# Shaping a minibinder against a DUF2922 protein

The target was a DUF2922 domain-containing protein from Aerococcaceae.

Target sequence: MQETLNLELLFKTEEGKTKKVTIKEPKEDVSSEVAQAALAAIVGADIFFNEDGLDPYAQATGARYVRRAVQDIYQVQA

Starting minibinder: HPFPGYPLLDRVRFFRNGRLVFTIYLYEKPDGGKVMETIYPNREPLRIIFTPDNVKDIKVRRDPNRVRYLQ

All structures and outcomes here were computed by structure prediction, and none was measured in an assay.

## The binder's strands and the loop beside them

The first candidate carried the binder mutations Arg66→Met, in a loop, and Arg68→His, on strand 5. It scored below the starting design, which remained the incumbent, the best design so far and the base for the next candidate. Arg66 had hydrogen-bonded to the backbone of target Ala45 and Asp46, and Arg68 to that of target Gly44. Their replacements only grazed this region, probably because neither matched arginine's reach as a donor to backbone carbonyls.

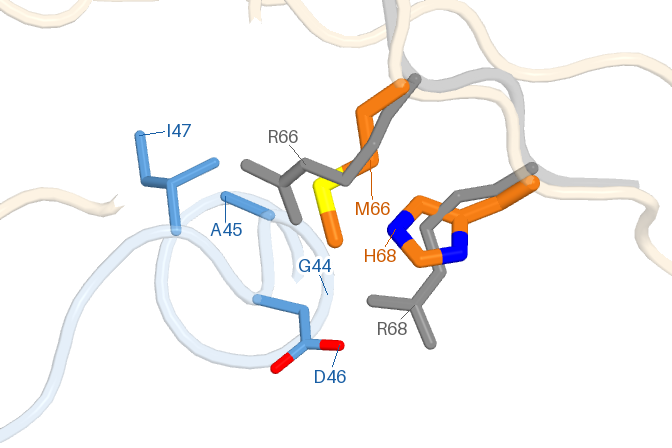
Arg66→Met and Arg68→His near target Gly44 to Ile47, with old side chains gray, new ones orange and target residues blue. The close-ups each come from a single predicted structure, whose polar contacts are dashed; only those that persist from model to model count as bonds in the text.

On strand 4, Ile48→Ala with Ile49→Phe gave a predicted loss. Binder Ile48 had rested against Ala38 and Ile42 on the target's helix, and alanine reached neither. The new phenylalanine met target Lys24 and made a backbone hydrogen bond with target Thr22, but the pose shifted and other helix contacts lapsed. Those gains apparently could not replace the hydrophobic packing.

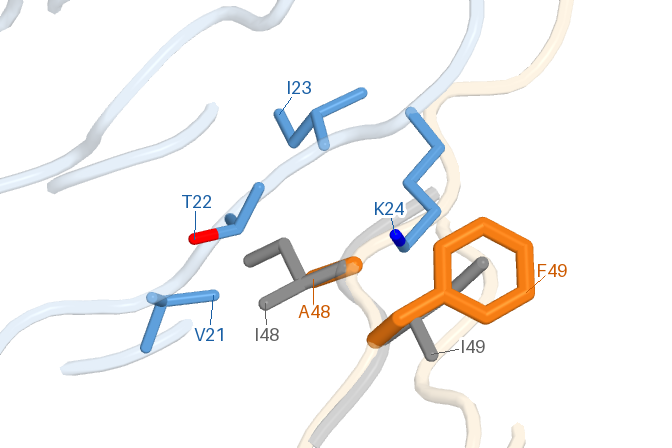
Ile48→Ala and Ile49→Phe near target Val21 to Lys24, with the old binder laid onto the new pose.

The candidate combining Ile24→Phe on strand 2 with Ile58→Phe in the loop after strand 4 scored far below the incumbent. Phe24 kept target Ala41 and Ala45 and added Ile47. Phe58 stayed on target Phe48 but traded target Lys19 and Pro56 for Tyr57. Binder Met36 and Ile48 also lost contacts, suggesting that the larger rings displaced their neighbors.

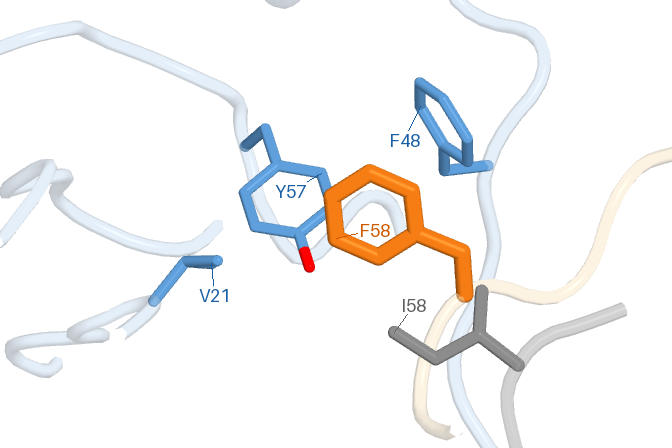
Ile58→Phe near target Val21, Phe48 and Tyr57, with the old binder laid onto the new pose.

Within that loop, Asn54→Gln plus Val60→Leu was expected to hurt badly. Gln54 gained a hydrogen bond to the backbone of target Thr22. However, Val60 had lain against both Ile47 and Phe48 of the target, while leucine held only Phe48, and binder Ile58 slipped off target Lys19. The longer side chains may have changed how the loop sat.

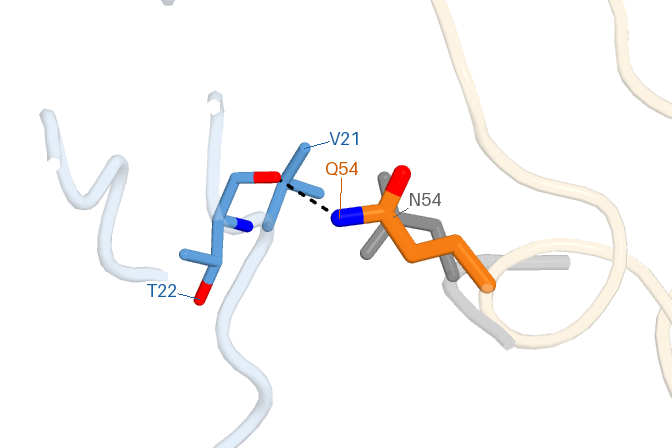
Asn54→Gln beside target Val21 and Thr22.

Next came Asp10→Leu on strand 1 and Ile58→Val in the loop, a pair predicted to destabilize the complex. Position 10 touched target Ile47 either way. Val58 kept target Phe48 and Pro56 and picked up Tyr57, but no longer reached target Lys19. That lysine formed a salt bridge with binder Asp57, which evidently was not enough to compensate.

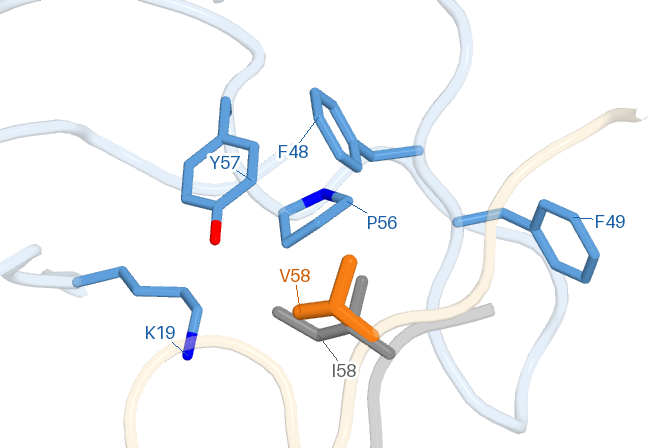
Ile58→Val among target Lys19, Phe48, Pro56 and Tyr57.

The loop mutations Asp57→Pro and Lys59→Val brought a large predicted loss. Asp57 had only skimmed the target, but Lys59 had leaned on target Phe49 and shared a backbone hydrogen bond with it. The mutant could not be placed reliably, leaving no new contacts to read. Proline and valine both restrict the backbone and may have disrupted that pairing.

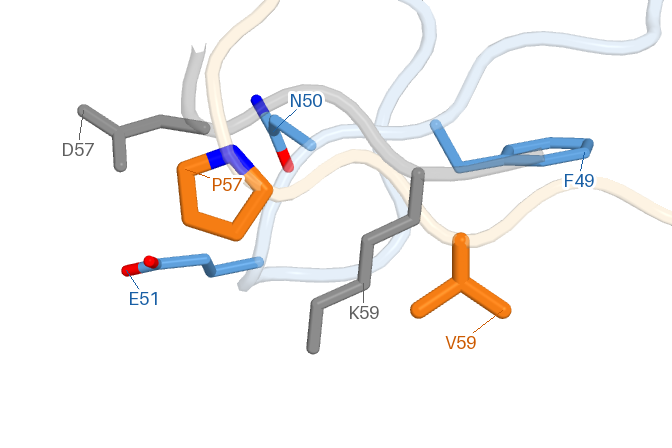
Asp57→Pro and Lys59→Val with target Phe49, Asn50 and Glu51.

With Met36→Ile on strand 3 and Leu46→Met on strand 4, the binder scored far below the incumbent. Met46 preserved leucine's contacts with target Ala37 and Ala38. Position 36 changed more, keeping target Phe48 but leaving target Ala41 and Ile42 for Ile47. A shorter, branched side chain seemed unable to span the target's helix and loop as methionine had.

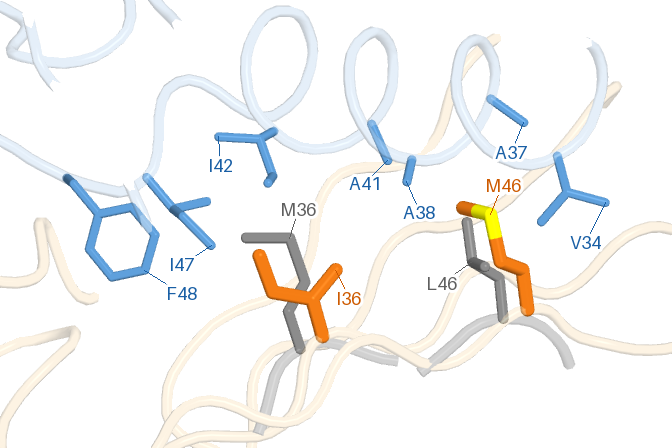
Met36→Ile and Leu46→Met facing target Ala37, Ala38, Ala41, Ile42, Ile47 and Phe48.

Pairing Asp10→Asn on strand 1 with Ile58→Leu in the loop produced a predicted gain, and this candidate became the incumbent. Asn10 stayed against target Ile47. Leu58 retained target Lys19, Phe48 and Pro56 while adding Asn50 and Tyr57, and binder Lys34 and Val55 closed in on target Phe48, although some contacts elsewhere lapsed. Leucine, branching farther from the backbone, probably fitted this patch better, though removing the charge at position 10 may have contributed.

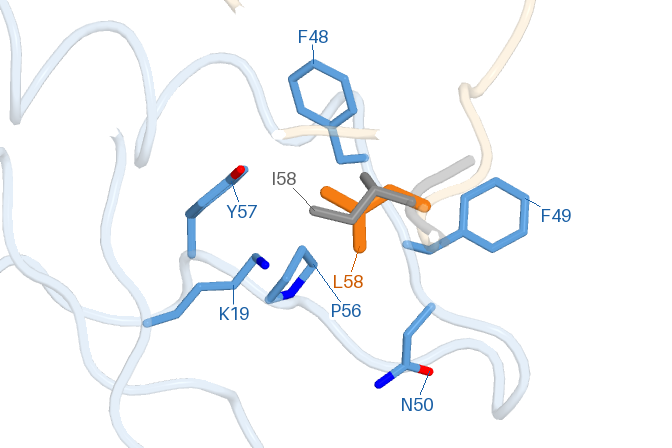
Ile58→Leu among target Lys19, Phe48, Asn50, Pro56 and Tyr57.

Ile49→Trp on strand 4 and Asn54→Trp in the loop were together predicted to destabilize the complex strongly. Binder position 49 had no lasting contact before or after. Trp54 settled against target Val21 and Tyr57, which asparagine had merely brushed, while binder Val55 lost target Phe48. The bulky ring may have crowded the loop.

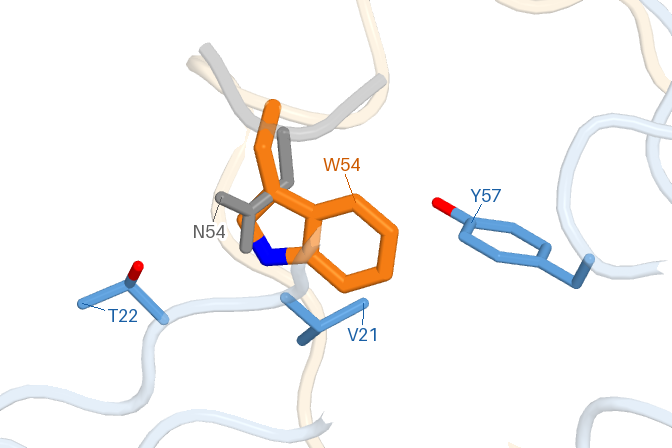
Asn54→Trp beside target Val21, Thr22 and Tyr57.

## Around the target's helix and the loop that follows

The candidate bearing Ile24→Val on strand 2 and Arg66→Gly in a loop scored above the incumbent and replaced it. Val24 kept target Ala45 but released Ala41, and Gly66 gave up arginine's hydrogen bonds. Meanwhile, binder Phe14 and Met36 came against target Ala45, and binder Asn54 formed a hydrogen bond from its backbone to target Tyr57. Smaller side chains may have let the strands settle differently on the helix, though neither mutation was tested alone.

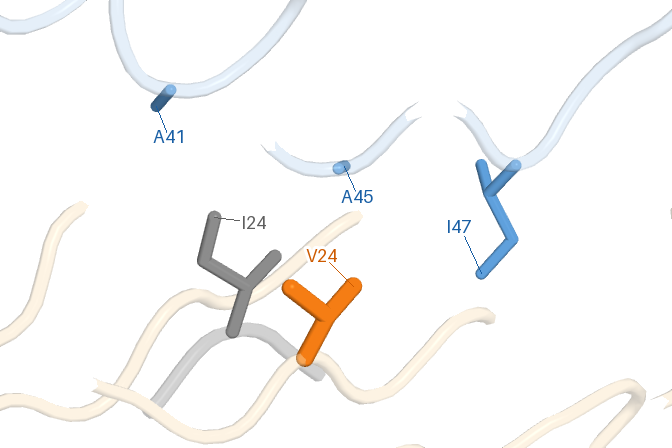
Ile24→Val facing target Ala41, Ala45 and Ile47.

Phe14→Ile on strand 1, together with Arg61→Asp in the loop, led to a steep predicted loss. Ile14 scarcely reached target Ala45. Asp61 kept the backbone hydrogen bond with target Ile47, but lost arginine's salt bridge to target Asp46 and its contact with target Phe49. Putting a negative charge near another aspartate was a plausible part of the cost.

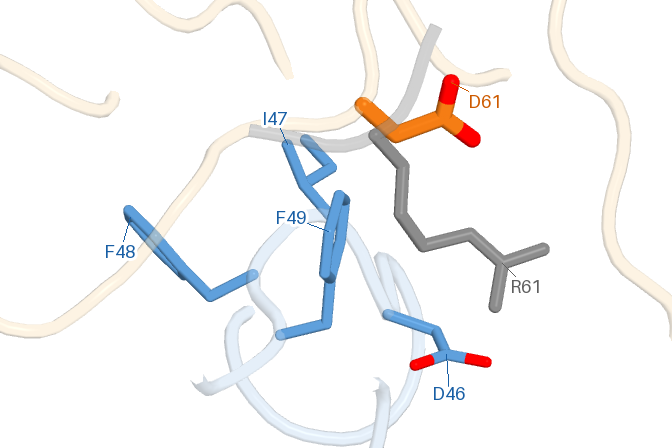
Arg61→Asp alongside target Asp46 to Phe49.

Lys34→Trp on strand 3 and the loop reversion Leu58→Ile were expected to hurt considerably. Tryptophan met target Phe48, as lysine had. Ile58 lost target Lys19 and Asn50, and binder Phe50 came away from target Phe48. This fitted a preference for leucine at 58, although the added bulk at 34 could also have mattered.

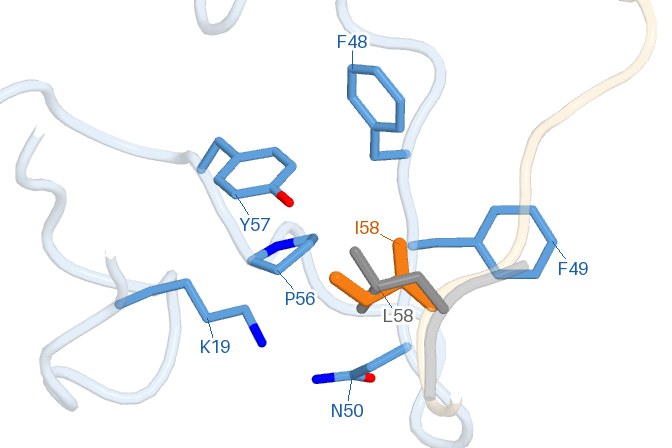
Leu58→Ile among target Lys19, Phe48, Asn50, Pro56 and Tyr57.

A candidate with Asp57→Leu and Val60→Leu in the loop scored far below the incumbent. Leu57 found no stable partner, and Leu60 touched target Phe48 just as valine had, so the local contacts explained little. Farther off, binder Asn54 and Arg68 lost hydrogen bonds to target Tyr57 and Asp46, respectively, hinting at a wider shift.

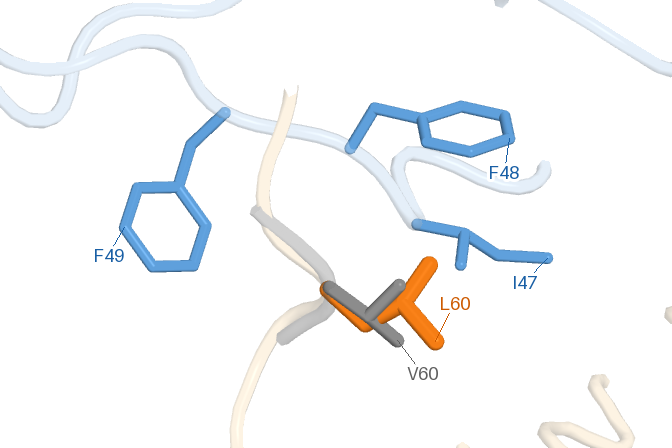
Val60→Leu beside target Ile47, Phe48 and Phe49.

Combining Phe14→Val on strand 1 with Ile49→Phe on strand 4 left the prediction essentially unchanged. Val14 largely withdrew from target Ala45, and binder position 49 still only grazed target Ile23. Binder Phe22 and Thr38 gained contact with target Ala41, perhaps offsetting what was lost.

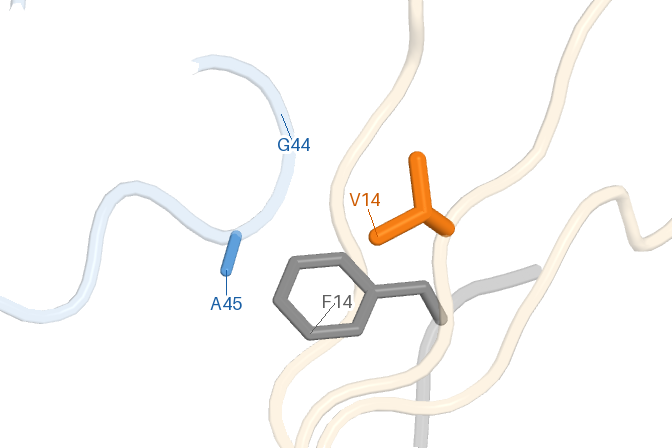
Phe14→Val near target Gly44 and Ala45.

## Along the rim of the interface

The loop mutations Pro2→Asn and Thr51→Ser scored about level with the incumbent, which stayed in place. Position 2 made no persistent contact in either form, and serine lost only threonine's faint touch on target Thr22. Neither side chain appeared to carry much of the interface.

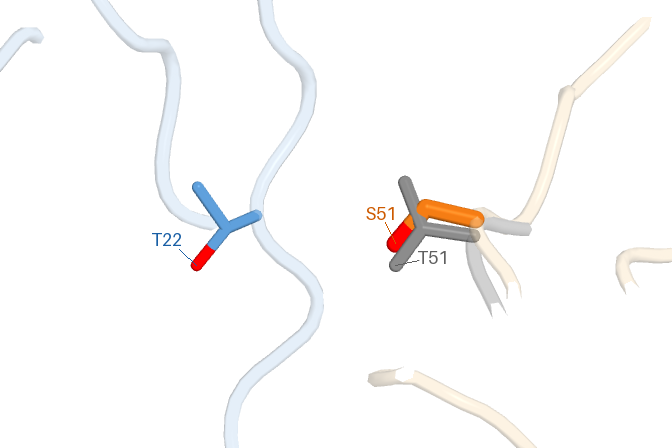
Thr51→Ser near target Thr22.

Phe14→Val returned alongside Leu46→Trp on strand 4, and the result was a large predicted loss. Leu46 had sat on target Ala37 and Ala38, whereas tryptophan spread across target Leu7, Ile23, Val30, Val34 and Ala38. Binder Met36, however, lost target Ala41 and Ala45. Since Val14 had been tolerated in another pairing, the tryptophan was the likelier cause, perhaps gaining its contacts at the expense of the central fit.

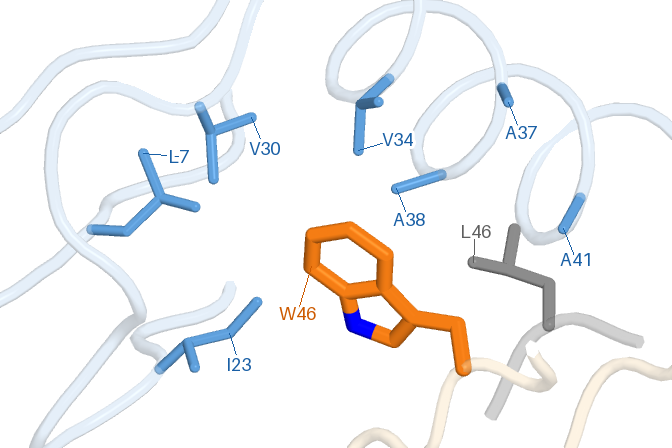
Leu46→Trp among target Leu7, Ile23, Val30, Val34, Ala37 and Ala38.

Leu26→Val on strand 2 with Arg68→Tyr on strand 5 was predicted to destabilize the complex severely. In the incumbent, Leu26 covered target Ile47 and Phe48, and Arg68 hydrogen-bonded to the backbone of target Ala45 and Asp46. No trustworthy arrangement emerged for the mutant, so it could only be inferred that valine was too short or tyrosine a poor substitute donor.

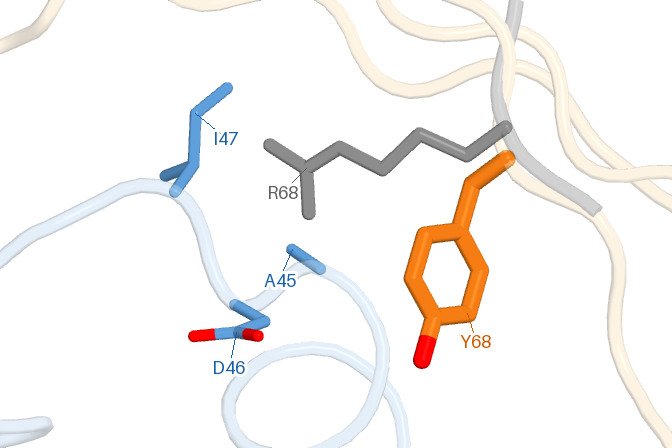
Arg68→Tyr near target Ala45, Asp46 and Ile47, with the variant laid onto the earlier design's pose.

Met36→Ile on strand 3, this time with Lys59→Tyr in the loop, scored far below the incumbent. Tyr59 preserved the backbone pairing with target Phe49 and added contacts with target Asn50 and Glu51. Ile36 lost methionine's close fit against target Ala41, Ile42 and Ala45. Both candidates containing Ile36 thus gave up helix contacts, pointing to a need for methionine's reach.

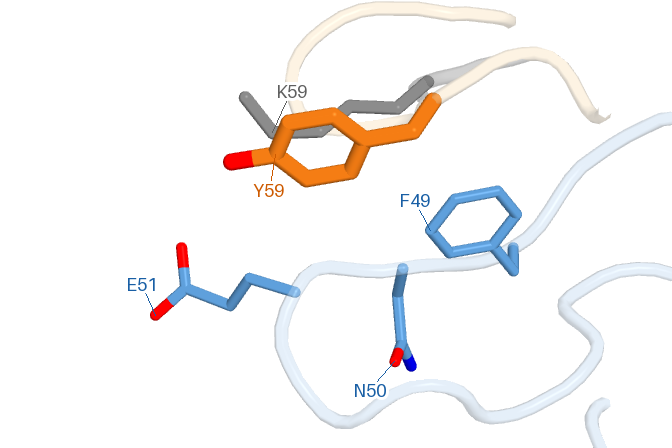
Lys59→Tyr alongside target Phe49, Asn50 and Glu51.

The loop mutations Pro4→Phe and Asn54→Asp were expected to help, and both passed into a new incumbent. Position 4 had no consistent target contact either way. Asp54 stayed against target Val21 and, in place of the hydrogen bond to target Tyr57, bonded through its backbone to target Lys19 and through its side chain to the backbone of target Thr22. A carboxylate accepts hydrogen bonds well and may have anchored the loop to this target strand, though an indirect effect of Phe4 remained possible.

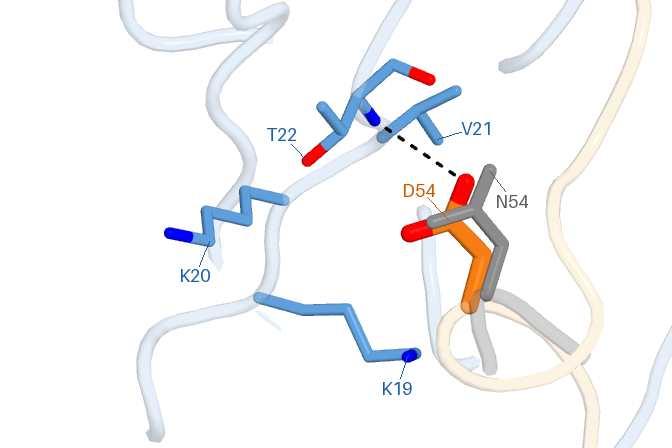
Asn54→Asp beside target Lys19, Lys20, Val21 and Thr22.

## The whole interface

That candidate was the best overall and scored far above the starting design. It carried Pro4→Phe, Asp10→Asn, Ile24→Val, Asn54→Asp, Ile58→Leu and Arg66→Gly, and its interface was predicted with confidence.

Final minibinder: HPFFGYPLLNRVRFFRNGRLVFTVYLYEKPDGGKVMETIYPNREPLRIIFTPDDVKDLKVRRDPNGVRYLQ

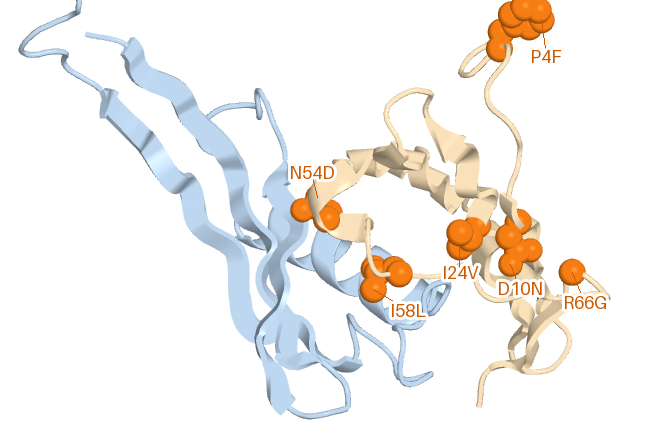
The final complex, with the target pale blue, the binder pale orange and side chains that differ from the start as orange spheres.

Because mutations came in pairs, the preferences at single positions were inferences. The predictions favored a closely fitted hydrophobic surface around target Ile47 and Phe48, supplied mainly by binder Leu26, Phe50, Val55, Leu58 and Val60. Leucine was the preferred shape at 58, and both candidates that replaced Val60 with leucine scored far lower. Against the target's alanine-rich helix, the favored set was a flexible Met36, a compact Val24 and an Ile48 large enough to reach target Ala38 and Ile42.

Around that core, the predictions favored polar groups that met the target's backbone. Binder positions 59 and 61 paired their main chain with target Phe49 and Ile47, Arg61 added a salt bridge to target Asp46, Arg68 donated hydrogen bonds at the end of the target's helix, and Asp54 engaged the target's strand. Binder Arg66 could be spared, at least alongside Val24, and positions 2 and 51 tolerated the changes tried.

The predictions disfavored candidates that replaced binder Arg61 or Arg68, shortened Leu26, Met36 or Ile48, or stiffened the loop at 57 and 59. They also went against those with large aromatic rings at binder positions 34, 46, 54 or 58, where the new ring reached the target but established contacts elsewhere were lost.